# Mutating a helical minibinder against a freshwater metagenome protein

The starting design was a 64-residue minibinder that rested two helices against a mostly loop-built surface of its target, an unannotated protein from a freshwater metagenome. The target sequence may represent just one domain.

Target: MRVPIVIRSGLLLGGFSLITLTGCSSSSSEDCSVPVREELDPSHLLHITDPSIAVYKSDPPTSGAHLATSAPAGLVRAALLPAIQVTILERGDVLVQYRDPADLPALEGVVSNRVVVAPQPSLTARAVVTAWTYKLTCKAIDIEAITSFADAHAGKVQEH

Starting design: SAEEELFREAMEFMGANREILEKLKREGRLKNAEDLIAQMRADTKEHFGKYLDEFLEMVEEVRA

The predicted pose of the binder on its target:
């Protein structure tokens, strides 16, 4: 009589599962930096038609002069000129650029209406993920970190 | 003040445009920059219309 109620107390289950699950949400920041906010490039209001003329203070750029016309969406199979990269960001998209072609299969699953994936052989890191005024740098492919960054920034209102 | 902030933003934008034009001048490409200068002028007029004369003066200084 009485002891069975104490054994049945779900207190053990409640304190158990919830705490453990929060620990698993930590993205592997050892593979990717914390997201870095970059200063708004003073050229950010400039529209251009020749993407080759743009000058940026960051590589990959996160803001600045951009095309008056559209830029690619979805999965892109050729390296993007910096001005095309910035045009993607200015419209509210996230850009995932990867250095090594062998990494593409792992990254195909992050492609969406608001996430562009493109090669960039010139990167010193394995991948760089950008949004307007934000950059995530990855020394190894970390899908959780990349996806978390994309969820935080894709489709957000631009400051101008 | 809002007027001081607008002035600062306009000067920063004009400075960024000047840097691009000076790079093109050093590369011998400024003669082919007429469409770019027209776009810079249009963006300056749209966002910083009261500083358009300063922008046009800057363009002439770079061309000189």

From the binder's first helix, F13 and A16 covered the target's P42 to L46 stretch, I20 and K23 lay against its V55, and E19 formed a salt bridge with its K57. From the second helix, L36 met target I53, Q39 met target H47, and M40 met target L46, while D43 hydrogen-bonded to target H47. The binder's own H47 and F48 leaned on target L45.

All structures and binding outcomes here were computed, and none was measured. Each variant was compared with the parent sequence, meaning the best design up to that point.

## F to M at position 48

Changing F to M at position 48 gave a far poorer predicted binder, with no reliable placement on the target. F48, in a binder loop, had rested against target L45. Methionine is also hydrophobic, but its flexible chain may be a weak substitute for a flat ring.

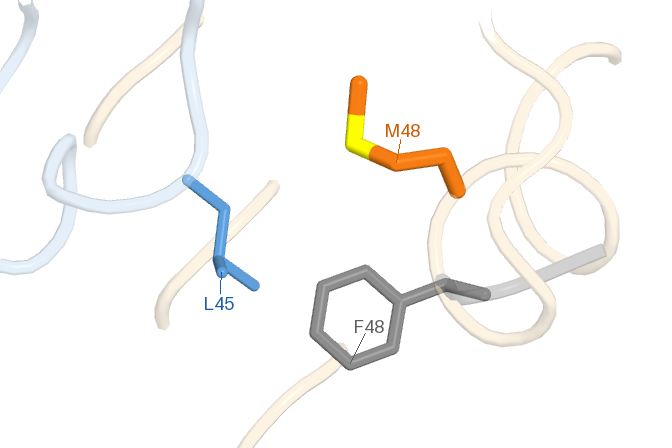
F to M at position 48, overlaid on the parent's pose near L45, with the old side chain gray, the new one orange and target residues blue. The close-ups each come from a single predicted structure, whose polar contacts are dashed; a bond that most other predictions lack is treated as absent in the text.

## E to Q at position 19, F to W at position 48

This pair made a much poorer predicted binder, whose docking was uncertain. Glutamine removed the charge that paired with target K57, and tryptophan put a larger ring where F48 had met target L45. Either could have been responsible.

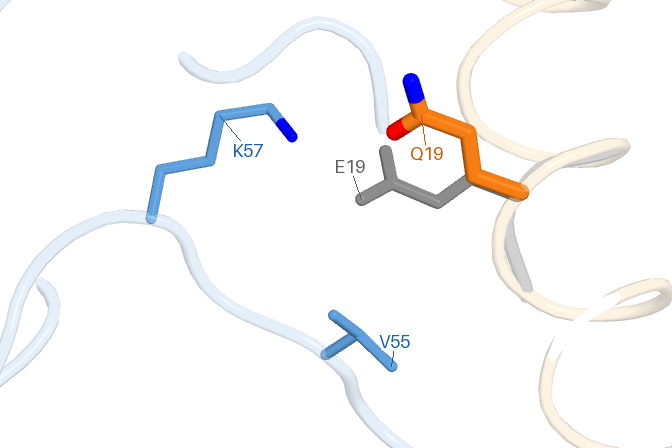
E to Q at position 19, overlaid on the parent's pose near target V55 and K57.

## E to D at position 12

With D at position 12, predicted binding was about the same. E12, in the first helix, had only grazed target P42. The shorter aspartate kept the charge and sat more snugly against the proline, to no evident benefit.

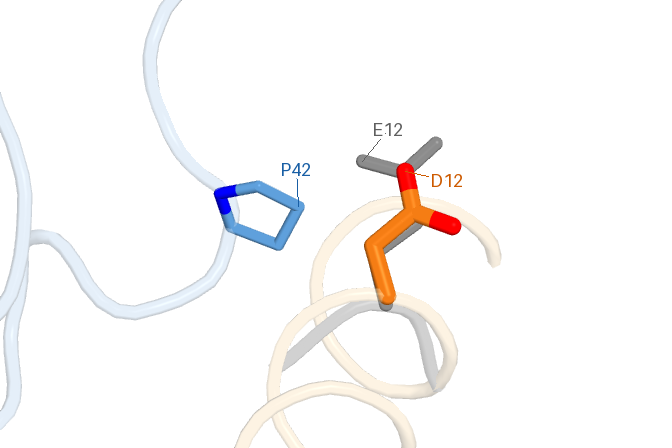
E to D at position 12, beside target P42.

## F to L at position 13, F to M at position 48

Replacing both phenylalanines produced a far poorer predicted binder that lacked a dependable pose. F13 had spanned target S43, L45 and L46, with F48 also on L45. Since methionine at 48 was already damaging alone, leucine's share was unclear.

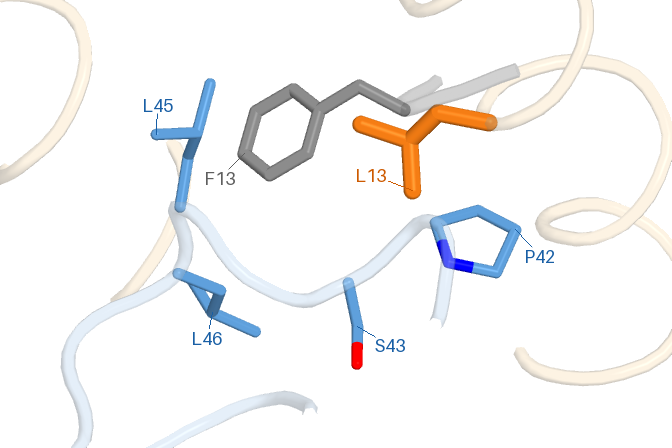
F to L at position 13, overlaid on the parent's pose near target P42, S43, L45 and L46.

## F to Y at position 13

The tyrosine variant was a poorer predicted binder. Y13 kept target L45 but lost S43 and L46, and binder D43 lost its hydrogen bonding to target H47. Binder K23 gained a hydrogen bond to the target's S52 backbone, and binder L24 reached target I53. The added hydroxyl may have suited the greasy patch badly and shifted the binder.

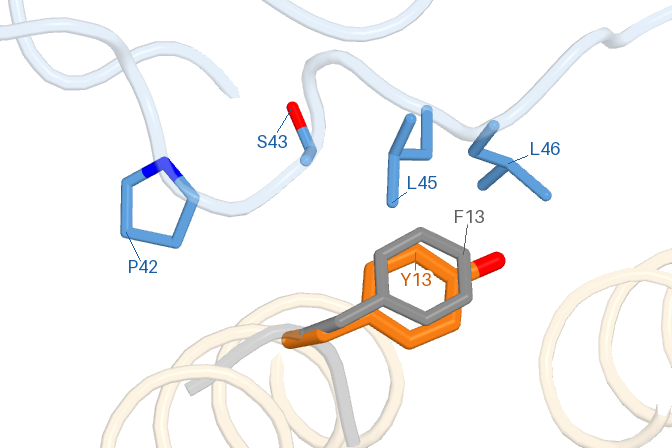
F to Y at position 13, with target P42, S43, L45 and L46.

## L to R at position 36, Q to G at position 39

Together, these second-helix mutations yielded a much poorer predicted binder with no trustworthy pose. Arginine brought a charge to where L36 had met the hydrophobic target I53. Glycine removed the side chain that had touched target H47 and may have loosened the helix. Their effects could not be separated.

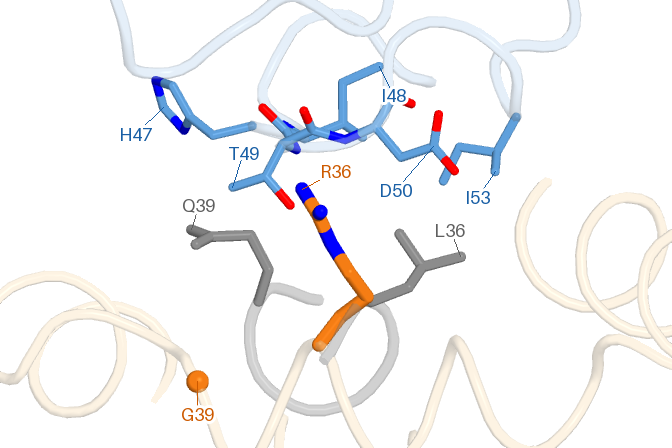
L to R at position 36 and Q to G at position 39, overlaid on the parent's pose near target H47, I48, T49, D50 and I53.

## Q to Y at position 39

Tyrosine at position 39 was enough to make a far poorer predicted binder, again without a clear docking position. Q39 had lain against target H47, where a rigid ring may fit less easily than a slim, flexible amide.

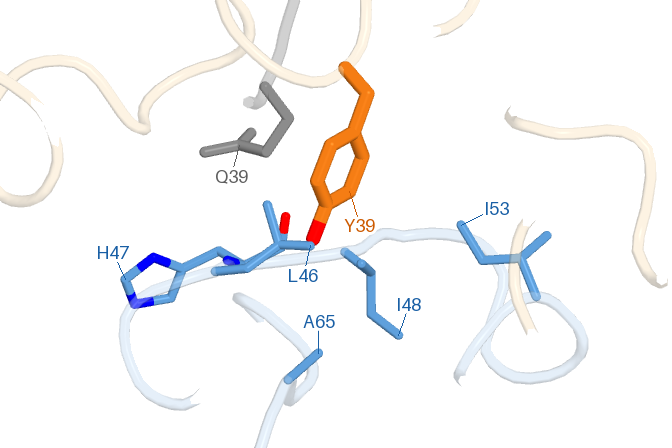
Q to Y at position 39, overlaid on the parent's pose near target L46, H47, I48, I53 and A65.

## F to I at position 13, A to G at position 16

This variant was a much poorer predicted binder and could not be placed with confidence. Isoleucine offered less surface than F13 to target S43, L45 and L46, while glycine dropped the methyl that had met target P42 and S43. Both also form helices less readily, so packing or helix stability may have suffered.

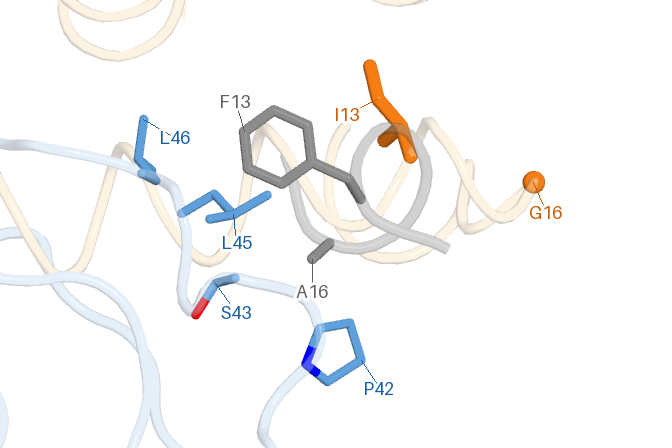
F to I at position 13 and A to G at position 16, overlaid on the parent's pose near target P42, S43, L45 and L46.

## K to E at position 31, A to Q at position 33

These mutations produced a far better predicted binder, which became the parent sequence. Position 31 sat in the loop between the helices and position 33 early in the second helix. Neither held a consistent target contact before or after, so contacts did not explain the gain. An effect on the binder's own shape was possible, but neither mutation could be credited alone.

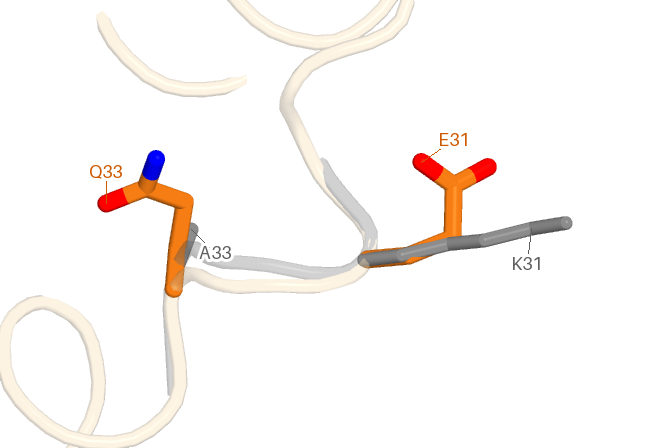
K to E at position 31 and A to Q at position 33, with no target residue near enough to draw.

## A to W at position 16, Q to D at position 39

Against the new parent, this was a far poorer predicted binder with no settled pose. Tryptophan may have overfilled alanine's spot against target P42 and S43. Aspartate, shorter than Q39 and charged, may also have fitted poorly beside target H47.

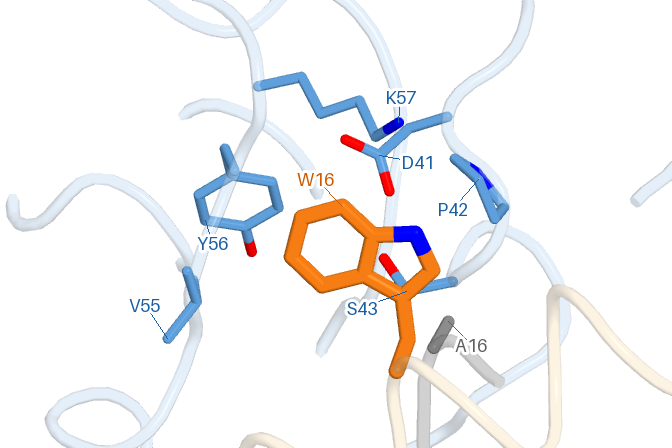
A to W at position 16, with target D41, P42, S43, V55, Y56 and K57.

## H to I at position 47

Isoleucine at binder position 47 made a much poorer predicted binder, whose placement was unreliable. The histidine, at the end of the second helix, had lain against target L45. Greater hydrophobicity was no help, suggesting that the ring's shape or polarity mattered.

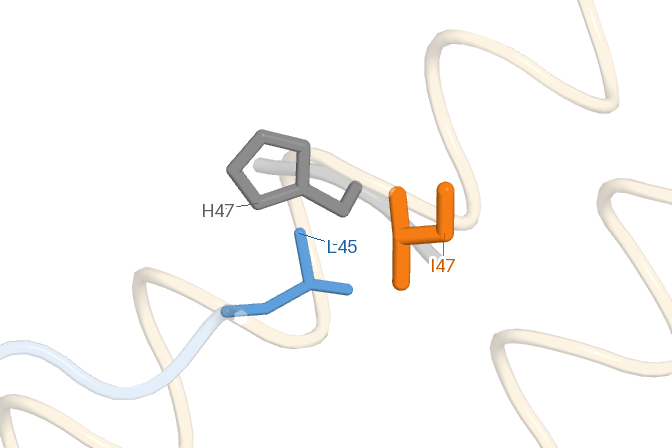
H to I at binder position 47, beside target L45.

## F to L at position 13, Q to E at position 39

The result was a far poorer predicted binder with no convincing pose. Leucine removed the ring covering the target's L45 and L46, and glutamate added a charge beside target H47 with little change in shape. Neither was tested alone.

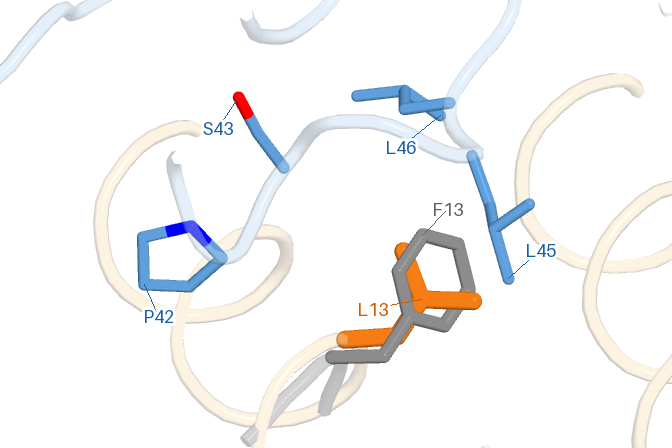
F to L at position 13, with target P42, S43, L45 and L46.

## L to A at position 36

Trimming position 36 to alanine gave a better predicted binder, and it became the parent sequence, keeping E31 and Q33. L36 had pressed against target I53, whereas A36 only brushed it, and binder E19 gained contact with target V55. The smaller, helix-friendly residue may have let the binder settle more comfortably.

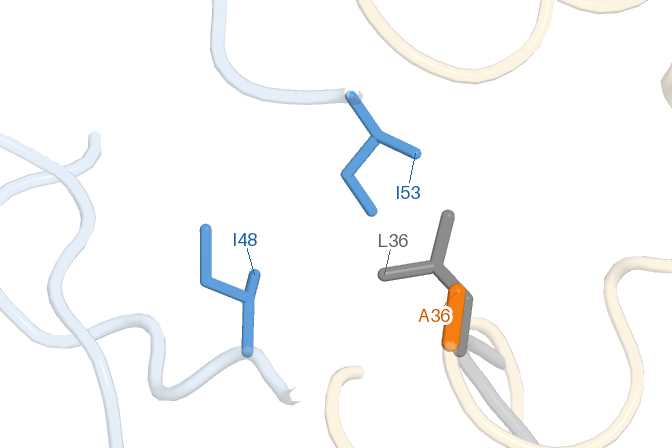
L to A at position 36, with target I48 and I53.

## F to M at position 48

In this parent, methionine at position 48 again made a far poorer predicted binder. M48 lost the ring's contact with target L45, and binder M40 came away from target L46. Binder E12, N17 and K23 gained contacts with target P42, L46 and the S52 backbone, respectively, but these apparently could not compensate.

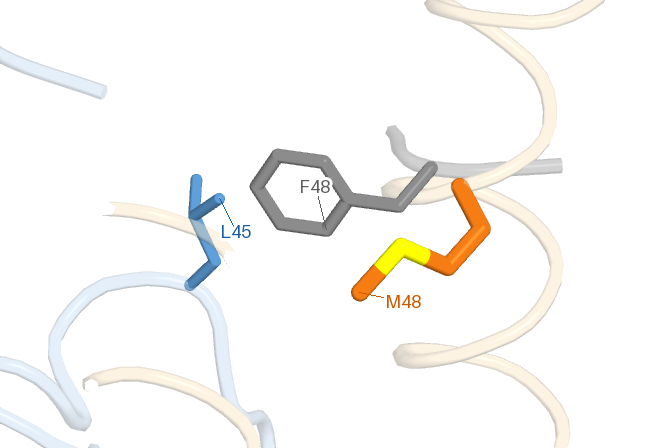
F to M at position 48, beside target L45.

## E to L at position 12, D to F at position 35

This variant was neither a better nor a poorer predicted binder to any clear degree. L12 skimmed target P42, as E12 had. F35, in the second helix, turned a glancing contact with target T49 into a fuller one, while binder Q39 reached target I48 and hydrogen-bonded to T49. The parent sequence stayed, despite the added contacts.

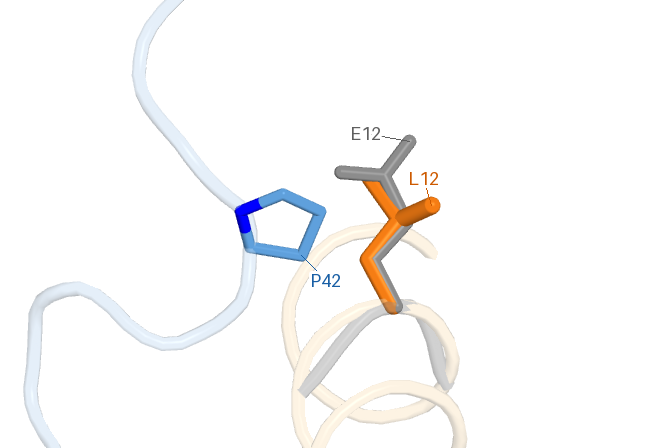
E to L at position 12, beside target P42.

## K to Q at position 23, F to R at position 48

The combination was a much poorer predicted binder, and its pose was uncertain. Glutamine shortened the side chain lying along target V55, and arginine put a charge by the hydrophobic target L45. Earlier results made position 48 the likelier cause, without clearing position 23.

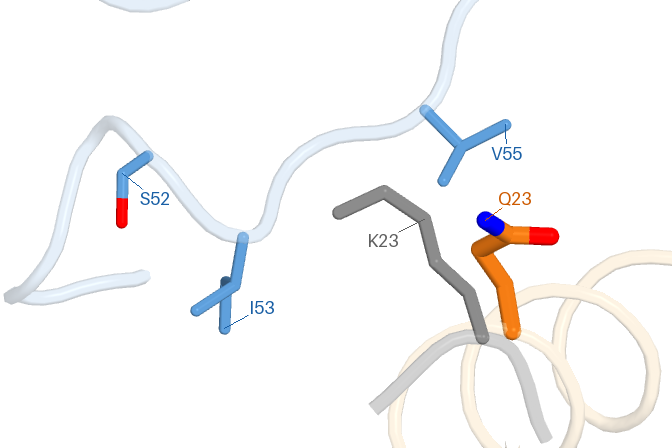
K to Q at position 23, overlaid on the parent's pose near target S52, I53 and V55.

## Q to M at position 33

Methionine at position 33 left predicted binding essentially unchanged. Q33 had grazed target I53 in this parent, and M33 made no lasting contact. Binder N32 gained a hydrogen bond to target D50, and binder Q39 reached target I48 and the T49 backbone. Glutamine itself seemed dispensable here, though it stayed.

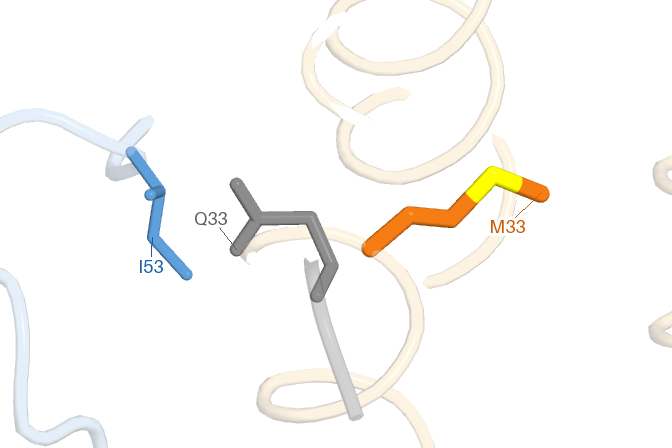
Q to M at position 33, near target I53.

## E to L at position 12

On its own, leucine at position 12 gave about as good a predicted binder as the parent sequence. Both side chains only skimmed target P42, which may explain why charge mattered so little at this edge.

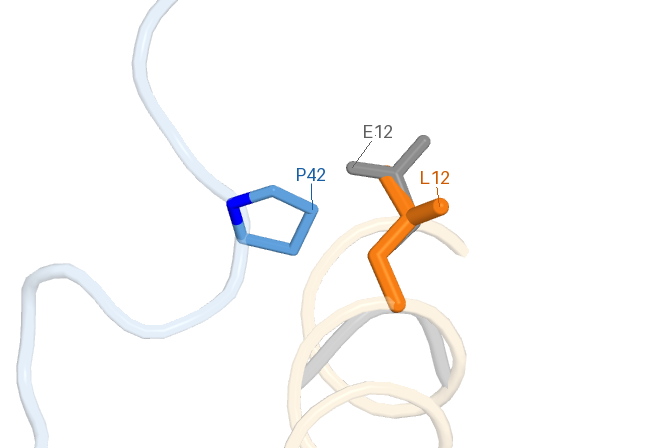
E to L at position 12, beside target P42.

## A to V at position 16

Valine at position 16 made a poorer predicted binder. It still met target P42 and S43, but binder E19 and K23 lost contact with target V55. The branched side chain may have propped the first helix away from the target.

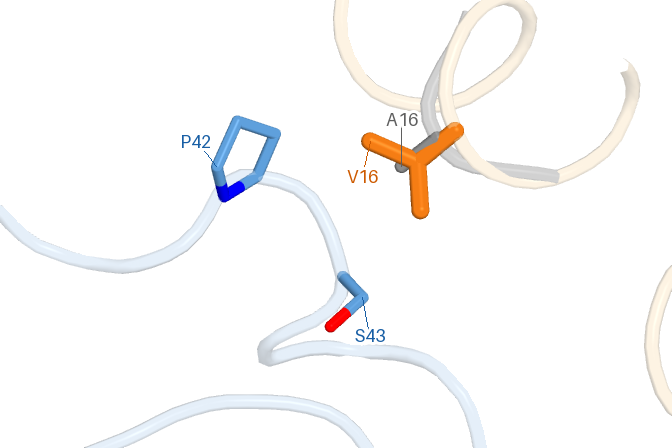
A to V at position 16, with target P42 and S43.

## The final design

The best design carried K to E at position 31, A to Q at position 33 and L to A at position 36. It was a far better predicted binder than the start, with a confidently modelled interface.

Final design: SAEEELFREAMEFMGANREILEKLKREGRLENQEDAIAQMRADTKEHFGKYLDEFLEMVEEVRA

Most starting contacts persisted. In addition, binder I20 and L24 lay against target I53, and binder R29 formed a salt bridge with target D50 and a hydrogen bond with target S52.

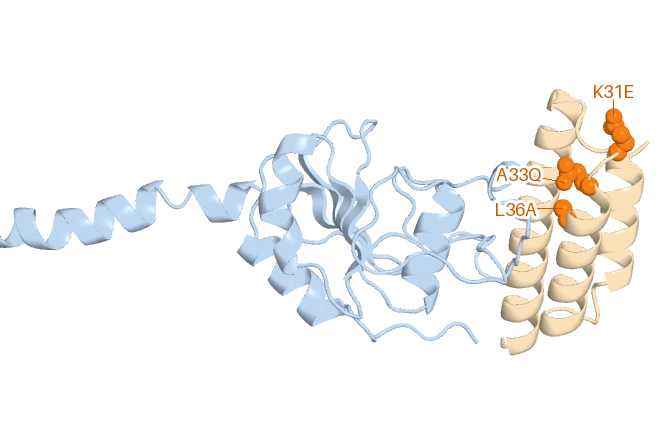
The final complex, with the target pale blue, the binder pale orange and the mutated side chains as orange spheres.

## What this target wants from a binder

The predictions favor rings around the target's L45 and L46: phenylalanine at binder positions 13 and 48 and histidine at 47, with M40 alongside. Beside target H47, they favor keeping Q39 and the hydrogen-bonding D43. Alanine suits position 16, against target P42 and S43, and beats leucine at 36, near target I53.

Binder I20, L24 and the long chain of K23 cover the target's I53 and V55, while E19 and R29 complement its K57 and D50, though these roles were not tested individually. E31 with Q33 is favored for reasons the contacts leave open, and position 12 tolerates acidic or hydrophobic residues.

The predictions argue against added bulk at position 16, tyrosine at 13 or 39, and giving up the rings at 47 or 48. Extra contacts at the rim did not, by themselves, make a better predicted binder.